The starting design is a 93-residue helical minibinder set against Mediator of RNA polymerase II transcription subunit 6, from Bilateria. Every structure here is modeled, so read each effect on binding as a prediction, not a measurement.

Target: MAAVDIRDNLLGISWVDSSWIPILNSGSVLDYFSERSNPFYDRTCNNEVVKMQRLTLEHLNQMVGVEYILLHAQEPILFIIRKQQRQSPTQVIPLADYYIIAGVIYQAPDLGSVINSRVVSVLTFFKH

Starting binder: SSKKERKKAFALFSKNFKKYAKQERELMREFFELLEKLPEGGDDEELIKLFEEFMEILEEFIEKLKNADPSQWEEVMEEYLDKFEEIIEKFRQ

Predicted structure:
Amino acid sequence: MAAVDIRDNLLGISWVDSSWIPILNSGSVLDYFSERSNPFYDRTCNNEVVKMQRLTLEHLNQMVGVEYILLHAQEPILFIIRKQQRQSPTQVIPLADYYIIAGVIYQAPDLGSVINSRVVSVLTFFKH
Amino acid sequence: SSKKERKKAFALFSKNFKKYAKQERELMREFFELLEKLPEGGDDEELIKLFEEFMEILEEFIEKLKNADPSQWEEVMEEYLDKFEEIIEKFRQ
Repeated sequence: MAAVDIRDNLLGISWVDSSWIPILNSGSVLDYFSERSNPFYDRTCNNEVVKMQRLTLEHLNQMVGVEYILLHAQEPILFIIRKQQRQSPTQVIPLADYYIIAGVIYQAPDLGSVINSRVVSVLTFFKH
Repeated sequence: SSKKERKKAFALFSKNFKKYAKQERELMREFFELLEKLPEGGDDEELIKLFEEFMEILEEFIEKLKNADPSQWEEVMEEYLDKFEEIIEKFRQ
């Protein structure tokens, strides 16, 4: 059923690899998130499958399973990555959101579906 | 060139990163604790307002950092952290 406990002891934990900070952008941030020492990254995710098969991230929508997408970017400082369970090309279940601020990765708390939706709207609508 | 400016910014940012990252991590922890508790008070609009105020200071921080000379990065970061702390205190009680 739930393969990953989003509310594990990761709330209040942050992670950073400062050597990446000067090279972070919309094209590199998912690679950064995939670093082996990042505790928020599920190494069994479909992003790893796509990487190993040298496919593009667009192939994720044809796979079932856990994936990470770049939800919002305001370069060079702010990125938001969503962990989600994909069921089909058009169906996903959000599992967690991660804020990356000046290279430091934080897991956002789960506030319930209605409140989470309103919060995401603020994050994505007002950030340009 | 902007490549030379990015190299200078990286050097300054790396020197001071540990200090400011520690402060930001603590403030983010407190911010998330508030987000979890505000719905228990029964007013979702206060939670949304907290998020809006945070995003405003973050947007200001991003814009100032983009436009700042590397010698100004410490001041910009300190202003951001001060404003973040003010938001936390405003919504804590």

The binder's first helix meets target I21 and P22. Its second runs across target I101, Y106 and P109. Its third stretches from target I115 to I77, with binder E45 forming a salt bridge to target R118. Each candidate is made from, and compared with, the best design so far, called the incumbent.

## Candidate 1

Problem: Binder F13 rests on target I21, L35 on P109 and L111, and E45 pairs with R118. What do F13L, L35E and E45Q do?

Solution: They are predicted to weaken binding, and no reliable pose emerges. Putting a charge on a hydrophobic patch and neutralizing a salt bridge could both contribute.

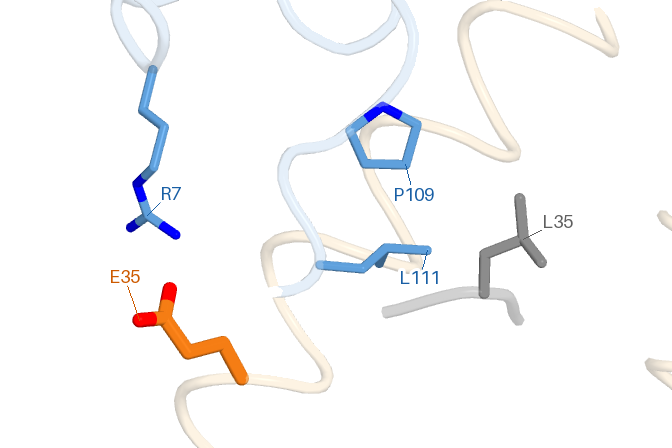
L35E, overlaid on the earlier pose near target P109 and L111, with the old side chain gray, the new one orange and target residues blue. Only one of the repeated predictions is pictured each time, with dashes for its possible hydrogen bonds; some don't hold up in repeat predictions, and the text doesn't count them.

## Candidate 2

Problem: Binder E24 lies against target I101 and Y106, while P39 makes no lasting contact. How do E24W and P39F fare?

Solution: The predicted effect is negative. The binder's placement becomes uncertain, perhaps because the large rings are hard to accommodate.

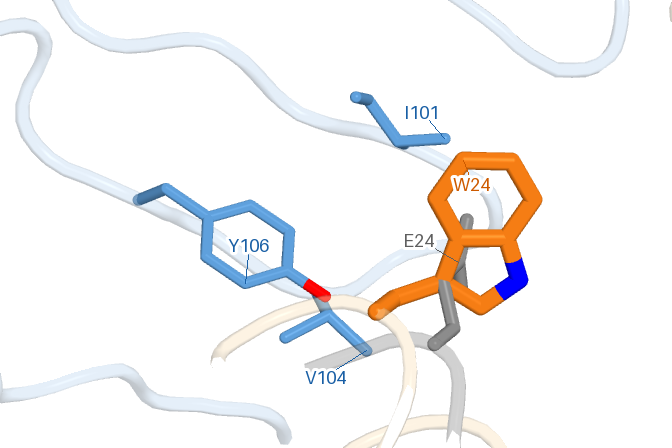
E24W beside target I101, V104 and Y106.

## Candidate 3

Problem: Binder F13 touches target I21, R29 has no steady partner, and F32 covers target residues 106 to 109. What follows from F13I, R29M and F32I?

Solution: The trio is predicted to diminish binding and yields no dependable pose. Isoleucine may cover less surface than the rings it replaces.

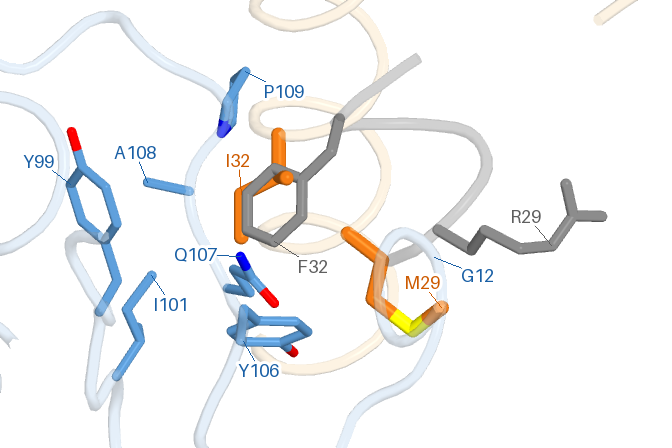
F32I and R29M with target G12, Y106 and P109.

## Candidate 4

Problem: Binder E36 contacts target P109, E59 grazes Q74 and F126, and I62 sits on Q74, I77 and L78. What about E36K, E59Q and I62M?

Solution: Together they are predicted to weaken binding. Without a trustworthy pose, the cause stays open.

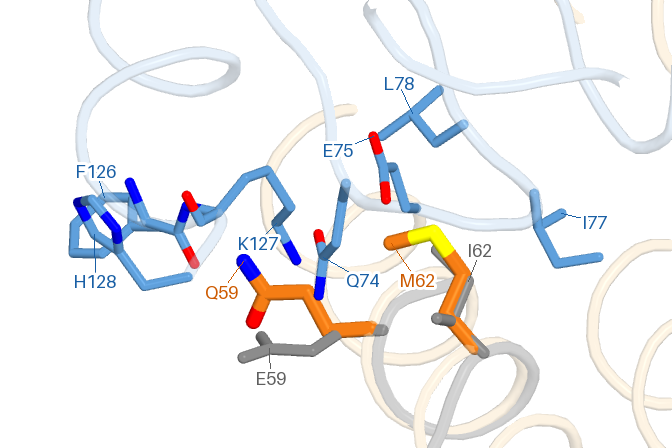
I62M and E59Q, overlaid on the earlier pose near target Q74, I77 and F126.

## Candidate 5

Problem: Binder A9 and P39 lack steady contacts, and L65 leans on target I77. What do A9L, P39N and L65A bring?

Solution: They are predicted to boost binding greatly, and this candidate becomes the incumbent. Binder N39 rests on target L111 and hydrogen-bonds to its backbone, which proline cannot do as a donor. L9 has no steady partner here, and A65 only brushes target I77. The new bond is a plausible reason, though the mutations are not tested separately.

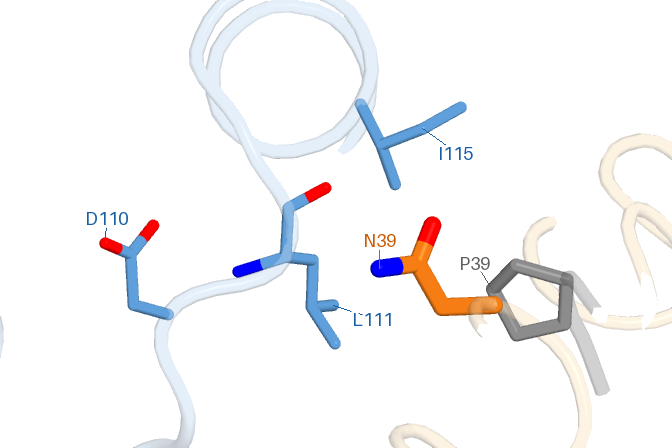
P39N beside target D110, L111 and I115.

## Candidate 6

Problem: Binder R6 skims target P22 and L24, F32 covers Y99 and residues 107 to 109, and E45 pairs with R118. How do R6G, F32D and E45K fare?

Solution: The predicted effect is strongly negative, with no reliable pose. Aspartate suits a largely nonpolar patch poorly, and lysine may repel target R118.

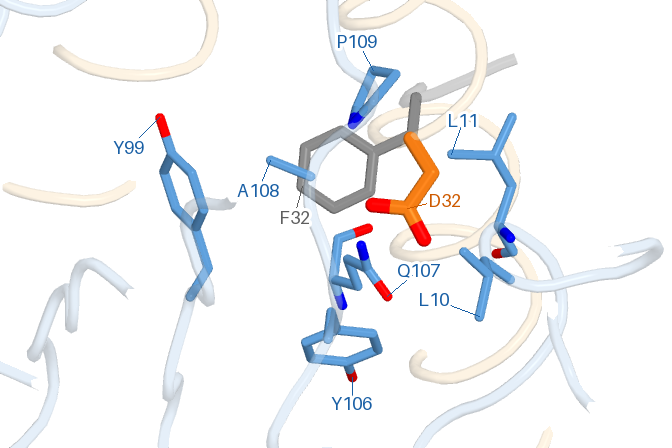
F32D, overlaid on the earlier pose near target Y99, A108 and P109.

## Candidate 7

Problem: Binder R6 lightly touches target P22 and L24, F13 meets I21 and A102, and E45 bridges to R118. What happens with R6L, F13V and E45S?

Solution: They are predicted to diminish binding sharply, leaving the pose unresolved. Valine's shorter reach and serine's lack of charge are possible causes.

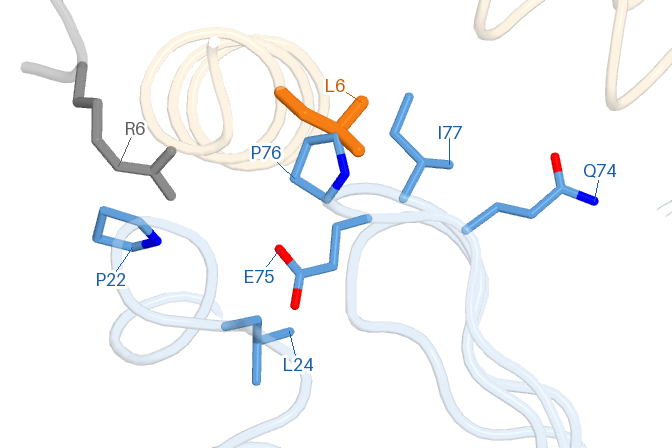
R6L, overlaid on the earlier pose near target P22 and L24.

## Candidate 8

Problem: Binder E45 pairs with target R118, M55 contacts L123 and F126, and F61 lies on I77. What do E45I, M55P and F61I do?

Solution: The set is predicted to weaken binding greatly, and no convincing pose remains. Proline may disrupt the third helix, and isoleucine cannot form the salt bridge.

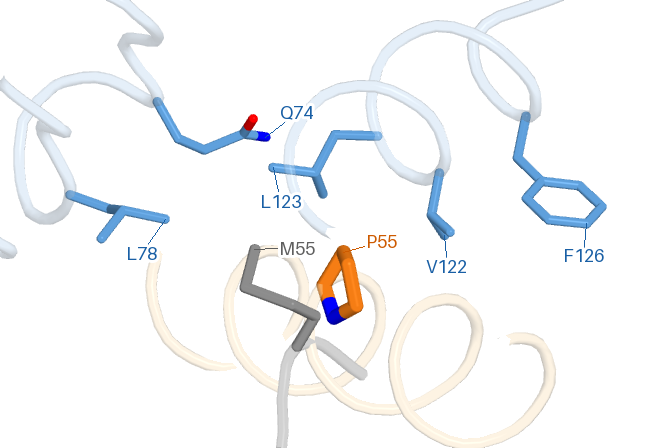
M55P with target L78, L123 and F126.

## Candidate 9

Problem: Binder R29 just reaches target G12, and I48 presses against R118. What comes of R29L and I48S?

Solution: The predicted effect is strongly negative, with the binder's position in doubt. Serine may give up useful packing along the arginine's carbon chain.

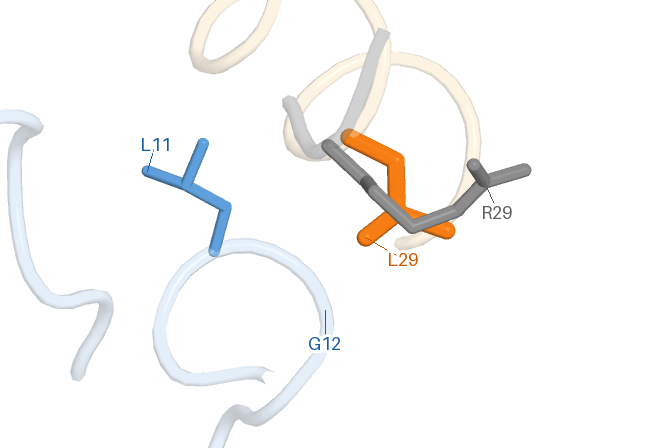
R29L, overlaid on the earlier pose near target L11 and G12.

## Candidate 10

Problem: Binder R25 hydrogen-bonds to target S14 and touches V104 and Y106. F51 sits among target Y99, V119, V122 and L123, and L58 on L78 and I101. How do R25M, F51Y and L58I fare?

Solution: They are predicted to strengthen binding, so all three carry forward. Binder Y51 keeps the ring's contacts and adds a hydrogen bond to target Y99. M25 retains its packing without the hydrogen bonds, I58 keeps both partners, and M55 now reaches target L78. The added hydroxyl may help, but the credit cannot be divided.

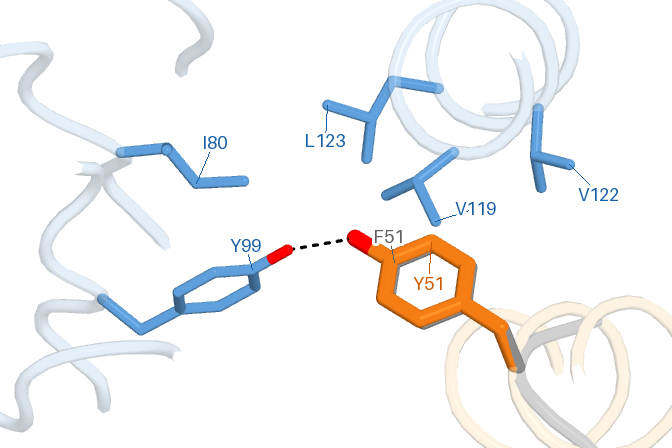
F51Y among target Y99, V119, V122 and L123.

## Candidate 11

Problem: Binder E24 touches target I101 and hydrogen-bonds to Y106, M25 lies on S14, V104 and Y106, and E45 pairs with R118. What about E24F, M25Q and E45Q?

Solution: This combination is predicted to diminish binding. Binder F24 keeps only target I101, Q45 has no steady partner, and F13 and F17 lose target I21 and S18, respectively. Q25 touches target D8 and Y106 and hydrogen-bonds to S14, apparently too little compensation.

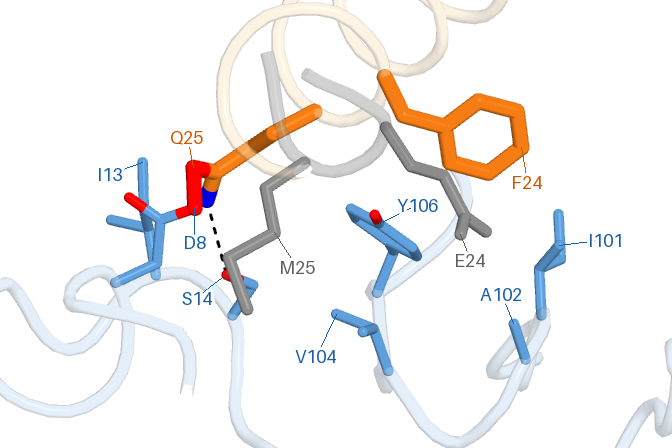
M25Q and E24F near target S14, I101 and Y106.

## Candidate 12

Problem: Binder E24 contacts target I101 and hydrogen-bonds to Y106, while I62 rests on Q74 and I77. What do E24Q and I62S do?

Solution: The predicted effect is positive, and both join the incumbent. Binder Q24 keeps the Y106 bond and adds one to the backbone of target I101, probably because its amide can donate where glutamate cannot. S62 hydrogen-bonds to the backbone of target Q74 and still touches I77. A small residue may let the helix settle closer, since binder A65 and K66 now pack against target I77 and P76. Binder R6 also gains target I23.

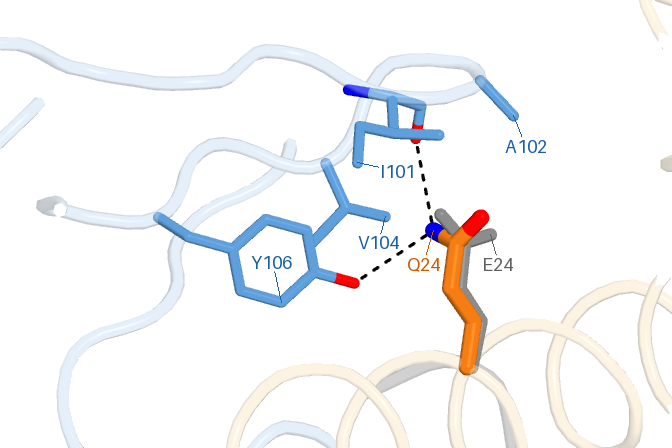
E24Q beside target I101 and Y106.

## Candidate 13

Problem: Binder F10 rests on target P22, L35 on L111, and M55 on L78, L123 and F126. What follows from F10M, L35F and M55F?

Solution: They are predicted to weaken binding substantially. Binder M10 keeps target P22, F35 adds P109, and F55 trades F126 for Y99. Binder R6 and L9 lose contacts with target P22, I23 and P76, suggesting a loosened first helix.

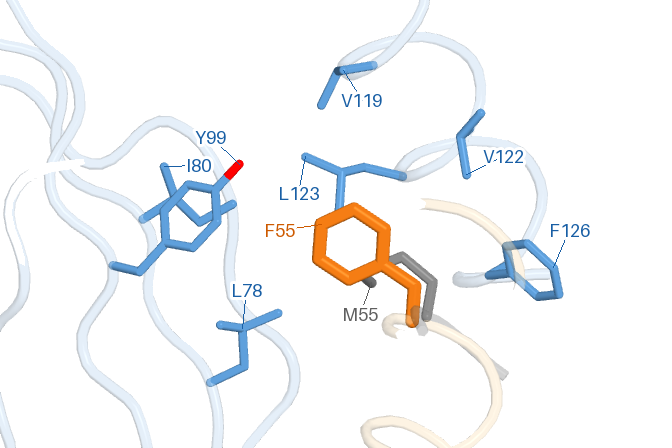
M55F among target L78, Y99, L123 and F126.

## Candidate 14

Problem: Binder K7 grazes target P22, F10 lies on it, and M55 meets L78, L123 and F126. How do K7A, F10E and M55Y fare?

Solution: The predicted effect is negative. Binder Y55 hydrogen-bonds to target Y99 and the V119 backbone but leaves L78. A7 has no steady contact, E10 stays on target P22, and R6 and L9 lose target I23 and P76. The extra bonds may not offset poorer nonpolar packing.

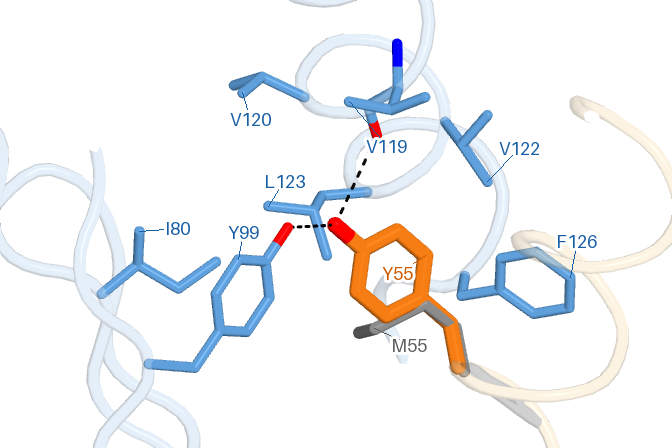
M55Y near target Y99, V119 and F126.

## Candidate 15

Problem: Binder N39 hydrogen-bonds to the backbone of target L111, Y51 bonds to Y99 amid V119, V122 and L123, and E59 touches F126. What do N39Y, Y51L and E59R bring?

Solution: They are predicted to diminish binding markedly. Binder Y39 lies on target L111 and I115, L51 keeps only V119 and V122, and R59 merely brushes Q74. Losing both hydrogen bonds likely contributes.

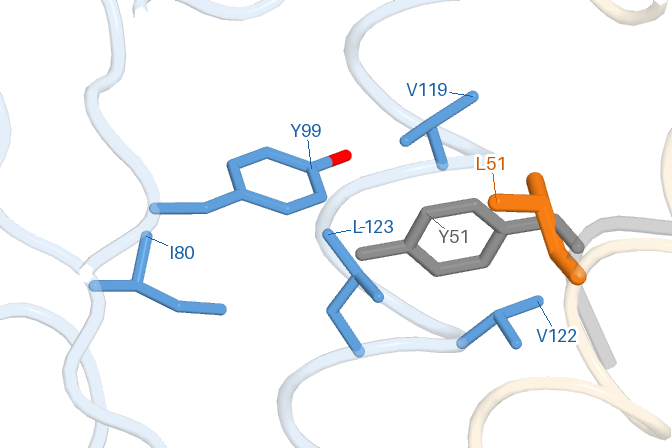
Y51L with target Y99, V119, V122 and L123.

## Candidate 16

Problem: Binder S2 has no steady contact, F13 touches target A102, and S62 bonds to the Q74 backbone beside I77. What happens with S2K, F13M and S62K?

Solution: The predicted effect is strongly negative, and the pose shifts. Binder K2 stays free, M13 adds target P76 and I77, and K62 only skims Q74, E75 and H128. Lysine may be too long to preserve serine's close fit.

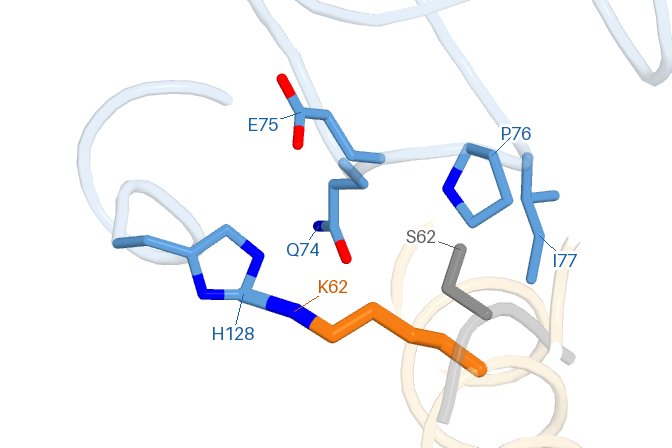
S62K near target Q74, E75 and H128.

## Candidate 17

Problem: Binder F10 covers target P22, F61 and S62 touch I77, and S62 bonds to the Q74 backbone. What about F10Y, F61I and S62L?

Solution: These are predicted to weaken binding greatly. Binder Y10 keeps target P22, but I61 hardly reaches I77. L62 meets target Q74 and I77 without a hydrogen bond, and binder A65 loses I77. This end of the helix probably fits less snugly.

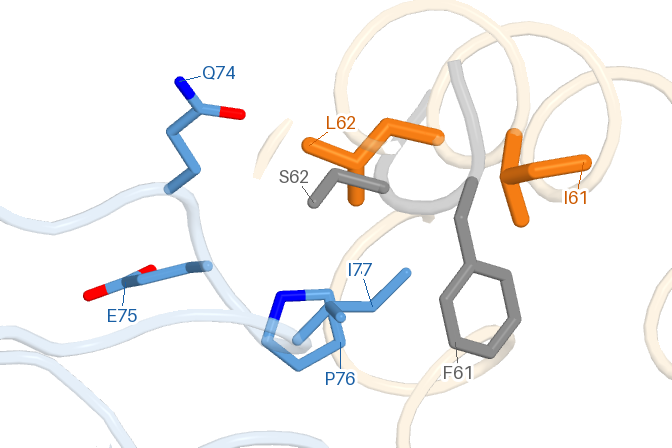
S62L and F61I beside target Q74 and I77.

## Candidate 18

Problem: Binder E36 contacts target P109, N39 bonds to the L111 backbone, and E45 pairs with R118. How do E36Y, N39L and E45W fare?

Solution: They are predicted to diminish binding. Binder Y36 grazes target D110 and L111, L39 rests on L111 and I115, and W45 finds no steady partner. Nonpolar bulk seems a poor exchange for a hydrogen bond and a salt bridge.

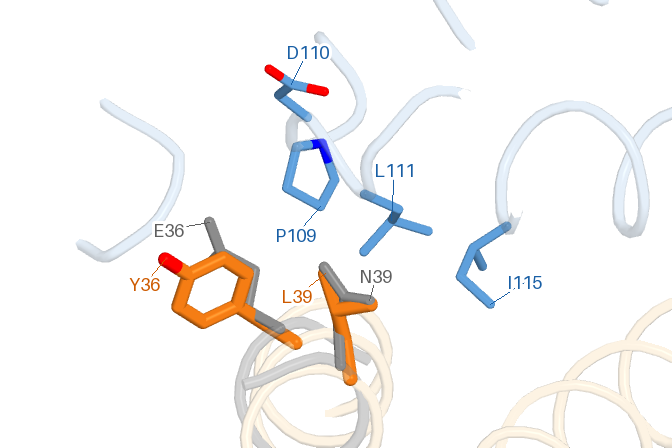
N39L and E36Y near target P109, L111 and I115.

## What the predictions favor

Candidate 12 is the best design overall, carrying A9L, E24Q, R25M, P39N, F51Y, L58I, I62S and L65A. It is predicted to strengthen binding greatly over the start, and its interface is modeled with confidence.

Final binder: SSKKERKKLFALFSKNFKKYAKQQMELMREFFELLEKLNEGGDDEELIKLYEEFMEIIEEFSEKAKNADPSQWEEVMEEYLDKFEEIIEKFRQ

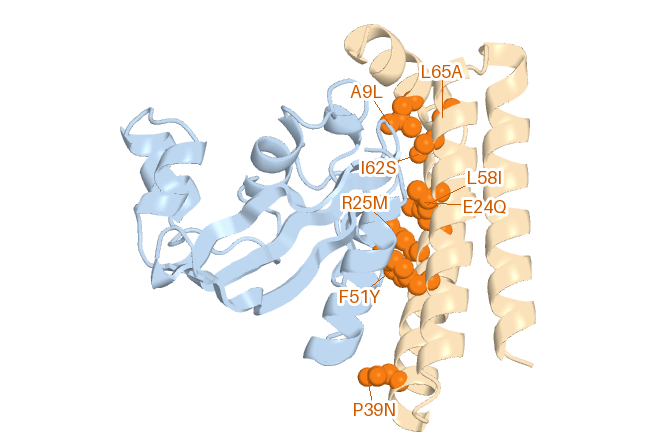
The final complex, with the target pale blue, the binder pale orange and side chains that differ from the start as orange spheres.

Because mutations arrive in groups, each preference is an inference. The predictions favor a hydrophobic face: binder F10, F13 and F17 against target P22, A102 and I21; M25 and M28 on Y106; F32 and L35 over P109 and L111; I48 along R118; flexible M55 between L78, L123 and F126; and F61 on I77.

Around that face they favor well-placed polar groups. Amides at binder 24 and 39 and a small serine at 62 bond to the target backbone at I101, L111 and Q74. Tyrosine at binder 51 bonds to target Y99, and glutamate at 45 pairs with target R118.

Changes to avoid, as far as these predictions go, are aromatic rings at binder 24, 39 or 55, proline at 55, bulky residues at 62, acids at 32 or 35, replacing the interface phenylalanines, and giving up the negative charge at 45.